# Mutating a minibinder against a LytTr family regulator

A tyrosine stands out from a strand of the target, a LytTr family transcriptional regulator from Cytophagales, offering a ring to pack against and a hydroxyl for hydrogen bonding.

Target sequence: MRATVVTHPLSKGHVEKLAGQFSMSDLTLPFWGCRKKMPMHRIVRLEGEGNYTLFHFSDGSQLIVSLTLKKMESRLSPKVFARLHKKNIINLLYLDSVHPSQQQLSVSLINGDRVEVSRRKASRFIKHLKGFQQELSMLNTVEPVS

Starting minibinder, 82 residues: VSDKDLTPEELERERREDRELRGLLRRLFDPELTEKIVALDRTNRRIFRKLGMEPGIVFVILDPGSTDPFLRGSNARPMAAL

Predicted starting complex, target first:
């Protein structure tokens, strides 16, 4: 099977601009004695295991918090973040390619991660991705580039 | 905080949380470092829970070139203990 390439060249500045256009707010995380705000666009992928969620950030850094993936999902922008698996959420701004398979759909992210899409979520993911790509295309055609 | 200060339910919650954290870490670190991190997090959870609190941040793994002030600030507790 051939990979379906999802290509849009995303620099850090381009991602930040698109995050504003997709109404991505900051994510508030608990910290010692305060609540800290994290720009959602810095998150490439979240990975859950029971009470814990592992964040993968665009700069290669990682964060583990003691919050469930389900709690994190409810606080993320649903246009941009897609739940691919019971243990994985990705940010579509960092999607590199989609790999069809008779057994299991998977995706590759710009950071090199490969994530499987559960069979149960495959149809919803494709529909979500098409809607995201259409919205992204509209934003690019409205903005003249010099 | 020692095992004798915890109820059987608290000990079972702790064992489950250890397994869950280990599951995430085994793909990031070798087994020796994984167990050190799990043990430090267990100690931290016991301290916070004795004070009626829950830890929110377990630890941060900074990319060597990162200058992100949010991540650097949150690194001070768990990473310093490692």
């Amino acid at each position: 099977m051939r990979a379906t390439v999802v290509t849009h060249p995303l620099s850090k500045g381009h991602v930040e601009k698109l995050a504003g256009q997709f109404s991505m707010s900051d994510l508030t995380l608990p910290f010692w004695g305060c609540r800290k705000k994290m720009p959602m666009h810095r998150i490439v992928r979240l990975e859950g295991e029971g009470n814990y969620t592992l964040f993968h950030f665009s700069d290669g850094s990682q964060l583990i918090v003691s919050l469930t993936l389900k709690k994190m999902e409810s606080r993320l922008s649903p246009k941009v973040f897609a739940r691919l698996h019971k243990k994985n959420i990705i940010n579509l701004l960092y999607l590199d390619s989609v790999h069809p398979s008779q057994q299991q759909l998977s995706v590759s992210l710009i950071n090199g991660d490969r994530v499987e899409v559960s069979r149960r979520k495959a149809s919803r993911f494709i529909k979500h991705l098409k809607g995201f790509q259409q919205e992204l295309s509209m934003l690019n055609t409205v903005e003249p580039v010099s | 905080v020692s095992d004798k200060d915890l109820t059987p339910e608290e000990l079972e919650r702790e064992r489950r949380e250890d397994r869950e954290l280990r599951g995430l870490l085994r793909r990031l670190f070798d087994p020796e470092l994984t167990e050190k991190i799990v043990a430090l997090d267990r100690t931290n959870r016991r301290i916070f829970r004795k004070l009626g609190m829950e830890p929110g941040i377990v630890f941060v793994i900074l990319d060597p070139g990162s200058t992100d002030p949010f991540l650097r600030g949150s690194n001070a507790r768990p990473m310093a203990a490692l």

The binder surrounds this tyrosine, target Y52, with helices 1 and 2 and a short strand, which pairs with the target backbone at Q62 and I64. All structures and outcomes here come from computation, not experiment. Each step mutates the best design so far, called the baseline. Residues belong to the binder unless marked as the target's.

## R27→I + V58→E

Problem: What consequence does R27→I + V58→E have for binding?

Solution: Predicted binding becomes much weaker, and no reliable pose emerges. R27 forms a salt bridge with target E47, while V58 rests against target Y52, I64 and V65. Losing the bridge or burying a charge could each explain the drop.

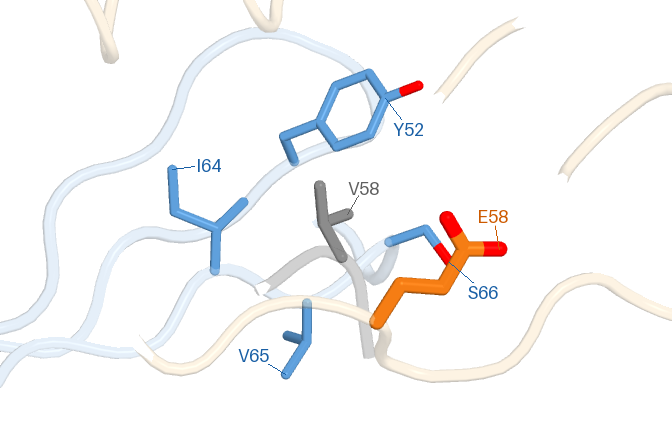
V58→E laid onto the baseline pose beside target Y52, I64, V65 and S66, with the old side chain gray, the new one orange and target residues blue. These views use one predicted model apiece and draw its polar contacts as dashes; the text follows the consensus of the predictions, so the two can differ.

## I61→N

Problem: Does I61→N leave binding intact?

Solution: Yes, predicted binding is essentially untouched, and the baseline stays. This strand position keeps its backbone hydrogen bond to target Q62. Asparagine adds a side-chain bond to the same residue, without evident benefit.

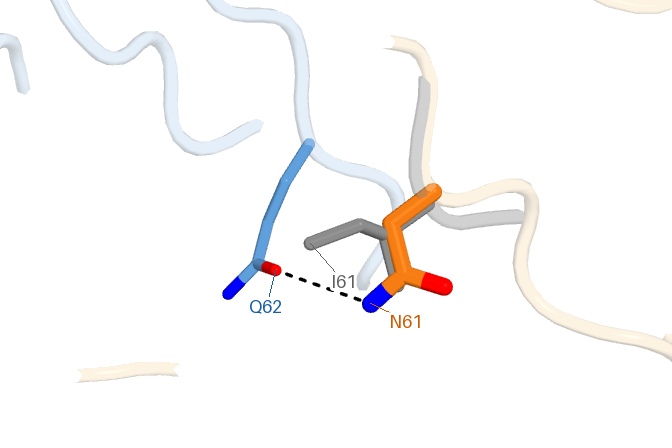
I61→N beside target Q62.

## L24→V + I57→V

Problem: Is binding preserved, improved or reduced following L24→V + I57→V?

Solution: Preserved, in the prediction, so neither is kept. The pose shifts, and position 24 in helix 1 trades target Y52 for target I64. Loop residue V57 still meets target F31 and L63, adding target V65 and a backbone bond to target P30.

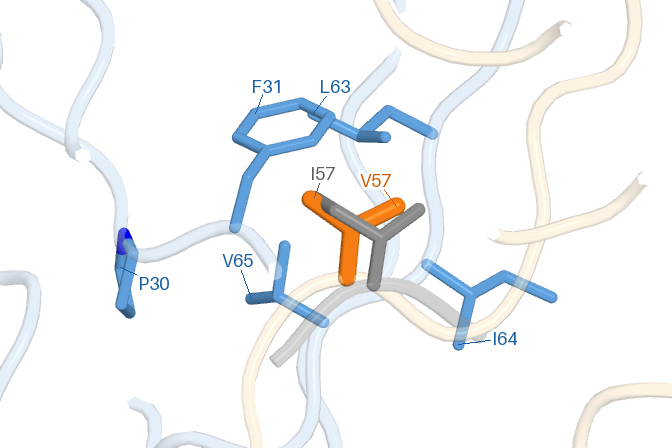
I57→V among target P30, F31, L63, I64 and V65.

## L24→Y + F70→D

Problem: Does L24→Y + F70→D tend to improve or spoil binding?

Solution: It is predicted to spoil it badly, leaving no dependable pose. L24 fits against target E49, Y52 and L54, where tyrosine may be too large. F70 lies on target K36 and M38, which aspartate would probably cover poorly. Either could be responsible.

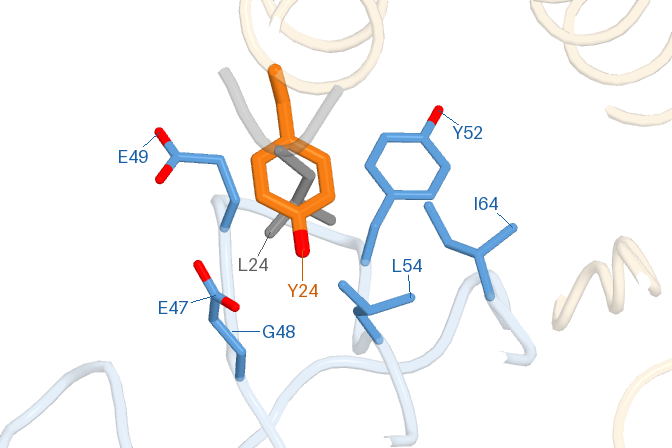
L24→Y near target E49, Y52, L54 and I64.

## L71→N

Problem: Would dropping L71→N from the panel mean missing a better binder?

Solution: No, it is expected to bind about the same and is set aside. L71 in helix 3 leans on target F57, whereas asparagine only grazes target R42. In the shifted pose, P69 covers target F57 and T67 hydrogen-bonds to target D59, which may compensate.

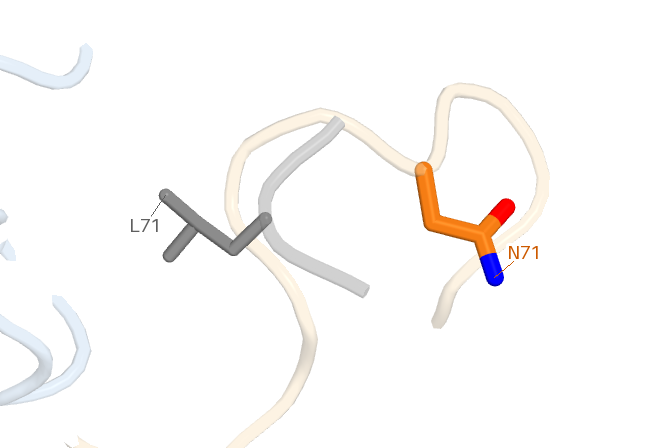
L71→N, with the old binder laid onto the new pose.

## D63→A + R77→M

Problem: Is binding gained or reduced with D63→A + R77→M?

Solution: Gained, by prediction, and the pair enters the baseline. Loop position 63 keeps its contacts with target G60 and S61 while shedding a negative charge near target D59. In helix 3, R77 has no lasting partner, but methionine reaches target W32. Sulfur-bearing side chains suit aromatic rings, although neither mutation is tested alone.

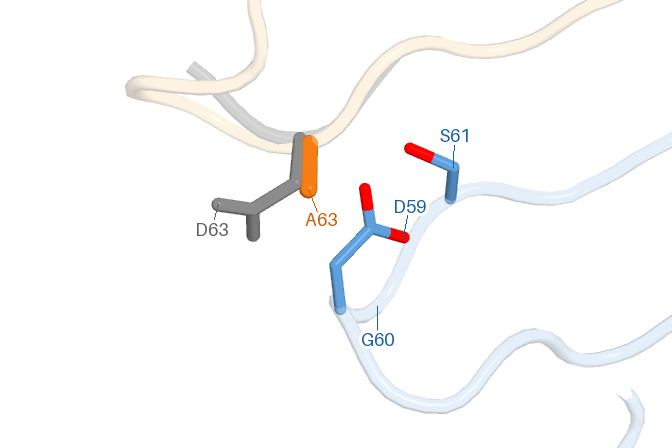
D63→A beside target D59, G60 and S61.

## P55→T + M79→F

Problem: What does P55→T + M79→F do to binding?

Solution: Predicted binding is about unchanged, and the baseline holds. Loop position 55 hydrogen-bonds to target S66 through its backbone before and through threonine's side chain after. Position 79 makes no stable contact in either form.

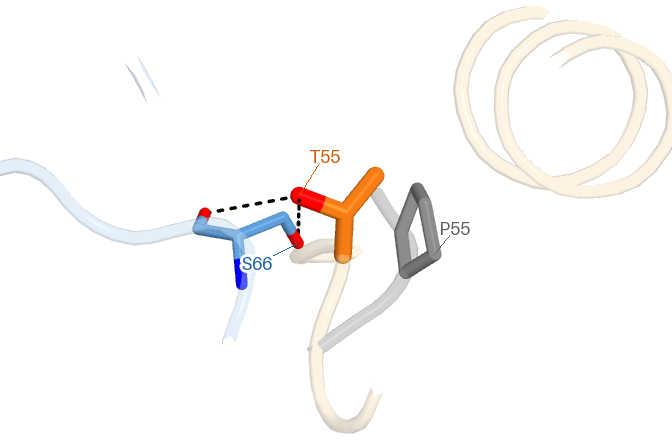
P55→T beside target S66.

## E20→D + I57→R

Problem: Does binding remain intact with E20→D + I57→R?

Solution: No, modelled binding is severely impaired, with no trustworthy pose. E20 lies along target E49, G50 and Y52 and bonds to the backbone of target N51, a reach aspartate may lack. Arginine, meanwhile, brings charge to the hydrophobic spot where I57 meets target F31 and L63.

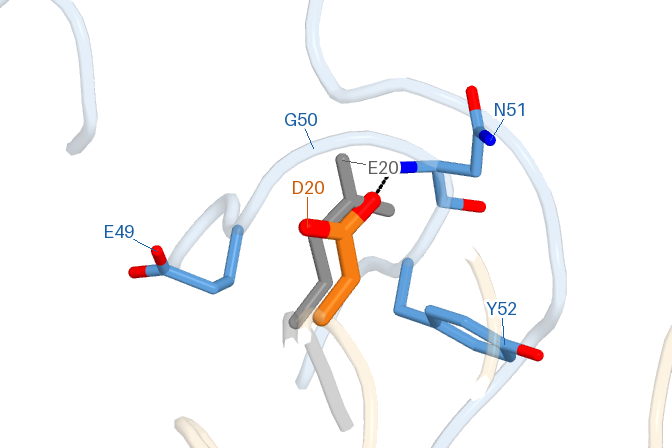
E20→D beside target E49, G50, N51 and Y52.

## E17→V

Problem: Is binding preserved, improved or reduced after E17→V?

Solution: Greatly improved, in the model, and V17 joins the baseline. Both side chains touch target Y52 from helix 1. Nearby, E20 gains a hydrogen bond to target N51 and D41 settles against target Y52. Valine may help these neighbours seat, though the contacts only partly explain so large a gain.

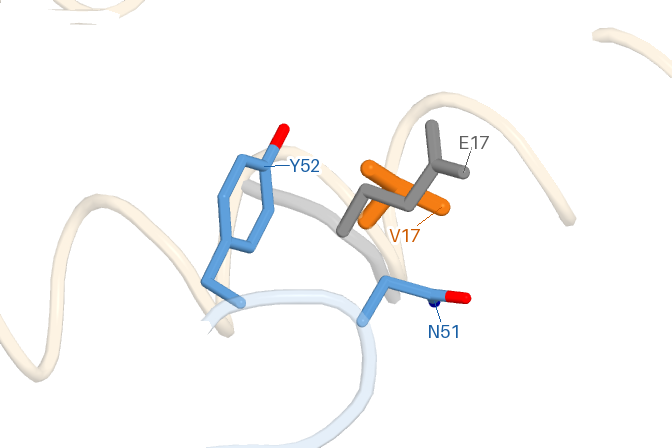
E17→V beside target N51 and Y52.

## I57→V + L71→F

Problem: Is I57→V + L71→F likely to improve or spoil binding?

Solution: It spoils computed binding by a wide margin. I57 now touches target L29, F31, K36 and L63, while valine reaches only target P30 and V65. Position 71 retains target F57 and adds target S61. Since V57 is tolerated earlier alongside V24, the damage may depend on F71 or on the changed baseline.

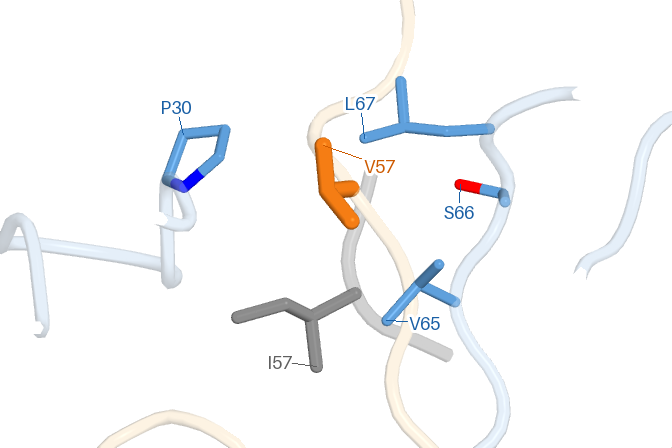
I57→V near target P30, V65, S66 and L67, with the old binder laid onto the new pose.

## E20→K + A63→L

Problem: Would leaving out E20→K + A63→L mean missing a better binder?

Solution: No, expected binding declines steeply, and the binder cannot be placed with confidence. Lysine reverses the charge where E20 hydrogen-bonds to target N51. Leucine may crowd target G60 and S61, against which A63 sits. The effects cannot be separated.

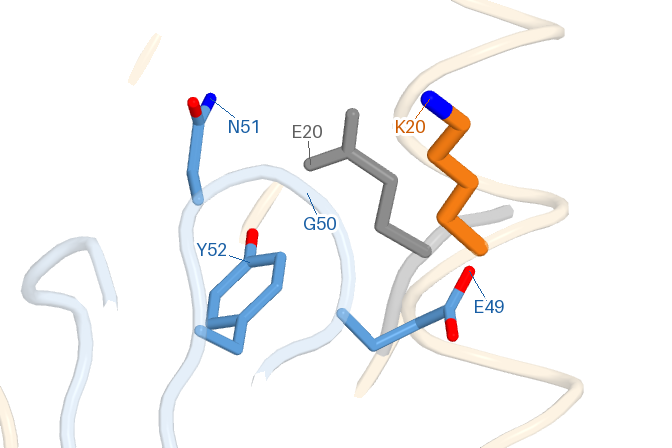
E20→K beside target E49, G50, N51 and Y52.

## R27→K + E54→W

Problem: Is binding gained or reduced with R27→K + E54→W?

Solution: Sharply reduced, by prediction. Lysine preserves the salt bridge to target E47. Tryptophan in the loop finds no steady partner, giving up E54's contact with target P30 and salt bridge with target R35, and I57 loses its backbone bond to target P30. This points to the loop without proving it.

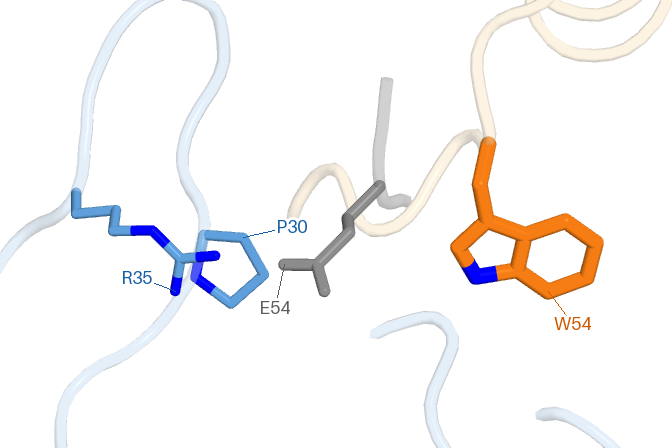
E54→W near target P30 and R35.

## F59→A + P78→I

Problem: What consequence does F59→A + P78→I have for binding?

Solution: Predicted binding becomes stronger, and both are carried forward. Alanine maintains the strand's backbone bond to target I64, so the ring seems dispensable. P78 touches target F31, while isoleucine spans target F31 and W32. L40 also meets target W32, and fuller hydrophobic cover of these rings may outweigh E54's lost bridge to target R35.

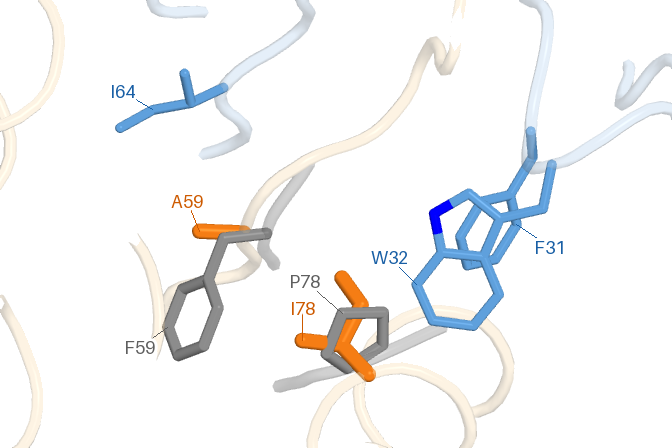
F59→A + P78→I with target F31, W32 and I64.

## G56→W + I57→Q

Problem: Does G56→W + I57→Q leave binding intact?

Solution: No, computed binding suffers heavily. G56 and I57 make backbone bonds to target S66 and P30, respectively, and I57 nestles against target F31 and L63. Their replacements merely brush the target as the pose moves. Bulk at 56, polarity at 57 or both probably unseat the loop.

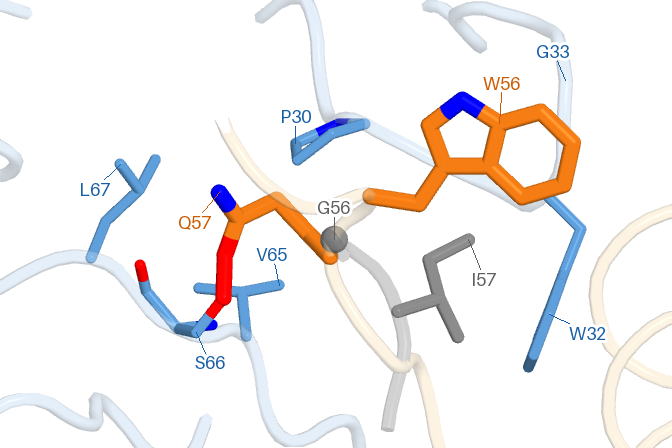
G56→W + I57→Q near target P30, W32, V65 and S66, with the old binder laid onto the new pose.

## L40→E

Problem: Does L40→E tend to improve or spoil binding?

Solution: It tends to spoil predicted binding. L40 in helix 2 rests on target W32, but glutamate makes no lasting contact, and N44 leaves that ring too. A charged group appears ill suited to this aromatic surface.

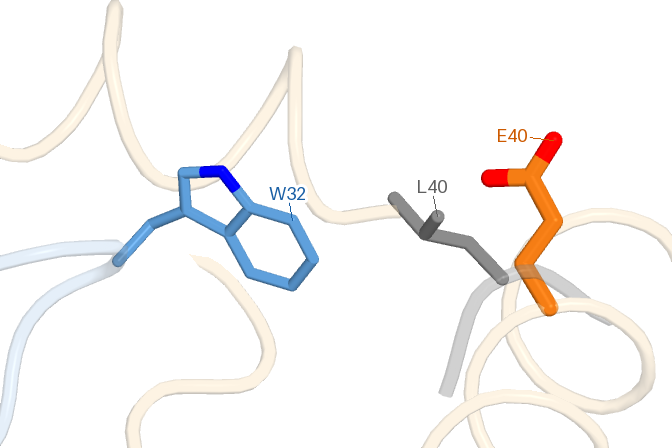
L40→E near target W32.

## S74→V

Problem: Would dropping S74→V mean overlooking a better binder?

Solution: No, modelled binding is about the same, and serine stays. Both side chains touch target F31 from helix 3, so extra hydrophobic character here seems to add little.

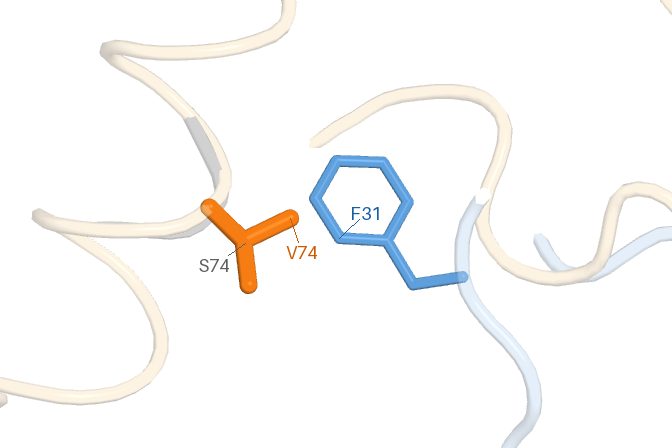
S74→V beside target F31.

## V17→E + I61→K

Problem: Is binding gained or reduced with V17→E + I61→K?

Solution: Gained, in the prediction, giving a new baseline. The restored E17 touches target N51 as well as target Y52. K61 keeps the backbone bond to target Q62 but stops packing against it, while L28 gains contact with target Q62 and I64. Because valine alone is strongly favored at 17 earlier, the gain may come from lysine or the altered surroundings; the contacts do not settle it.

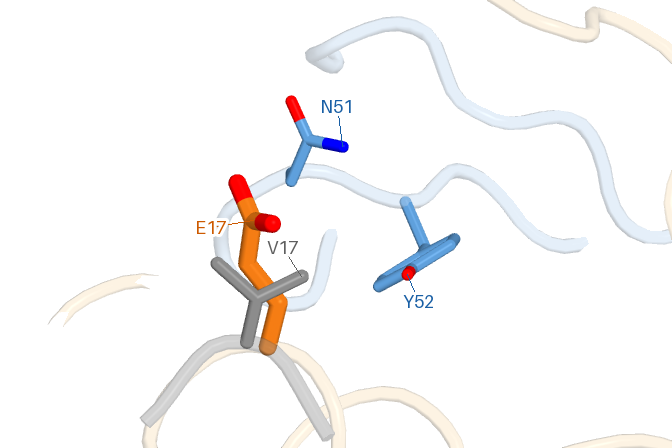
V17→E beside target N51 and Y52.

## D41→H + F48→Y

Problem: What effect does D41→H + F48→Y have on binding?

Solution: Essentially none is predicted, and neither helix 2 mutation is kept. Histidine reproduces aspartate's hydrogen bond and packing with target Y52. Tyrosine stays on target W32, adding a bond to its backbone and contact with target G33, for no net advantage.

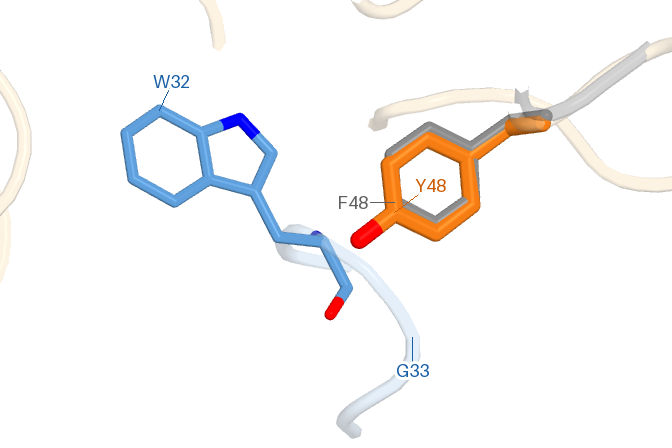
F48→Y beside target W32 and G33.

## E20→Q + R49→K

Problem: Does E20→Q + R49→K leave binding intact?

Solution: Yes, expected binding hardly moves, and the baseline stands. Glutamine matches glutamate's packing and its bond to the backbone of target N51, suggesting that length and hydrogen bonding matter more than charge. R49 only skims target N51, and lysine has no regular partner.

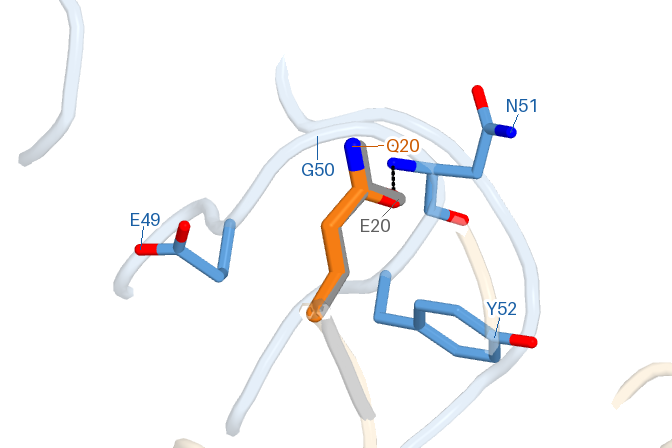
E20→Q beside target E49, G50, N51 and Y52.

## What does this target want from a binder?

The best design comes from the V17→E + I61→K step. It differs from the start by F59→A + I61→K + D63→A + R77→M + P78→I and is predicted to bind far better, with a confidently modelled interface.

Final sequence: VSDKDLTPEELERERREDRELRGLLRRLFDPELTEKIVALDRTNRRIFRKLGMEPGIVAVKLAPGSTDPFLRGSNAMIMAAL

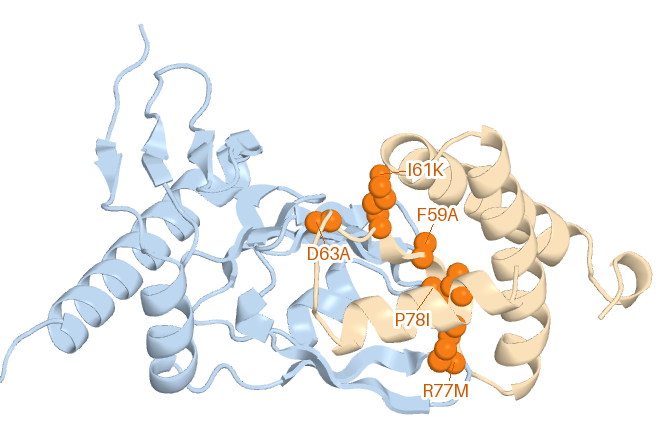
The final complex, with the target pale blue, the binder pale orange and side chains that differ from the start as orange spheres.

The predictions favor a central loop and strand, binder positions 55 to 63, that hydrogen-bond to the target through the backbone. They favor glycine at 56, isoleucine at 57 and valine at 58. Alanine suffices at 59 and 63, and 61 accepts polar or positively charged side chains.

Around target Y52, the models retain hydrophobic L21 and L24, glutamate or glutamine at 20 and a hydrogen-bonding residue at 41, while the preference at 17 may depend on context. Around target F31 and W32, they favor nonpolar cover from L40, M77 and I78, with an aromatic ring at 48. At the edges, R27 and D68 pair with target E47 and R42, respectively, and F70 covers target K36 and M38.

The clearest thing to avoid is glutamate at 40. Paired mutations also caution, less directly, against charged or polar residues at 57, 58 and 70, bulk at 24, 54, 56 and 63, and aspartate or lysine at 20. An added hydrogen bond does not by itself promise stronger predicted binding.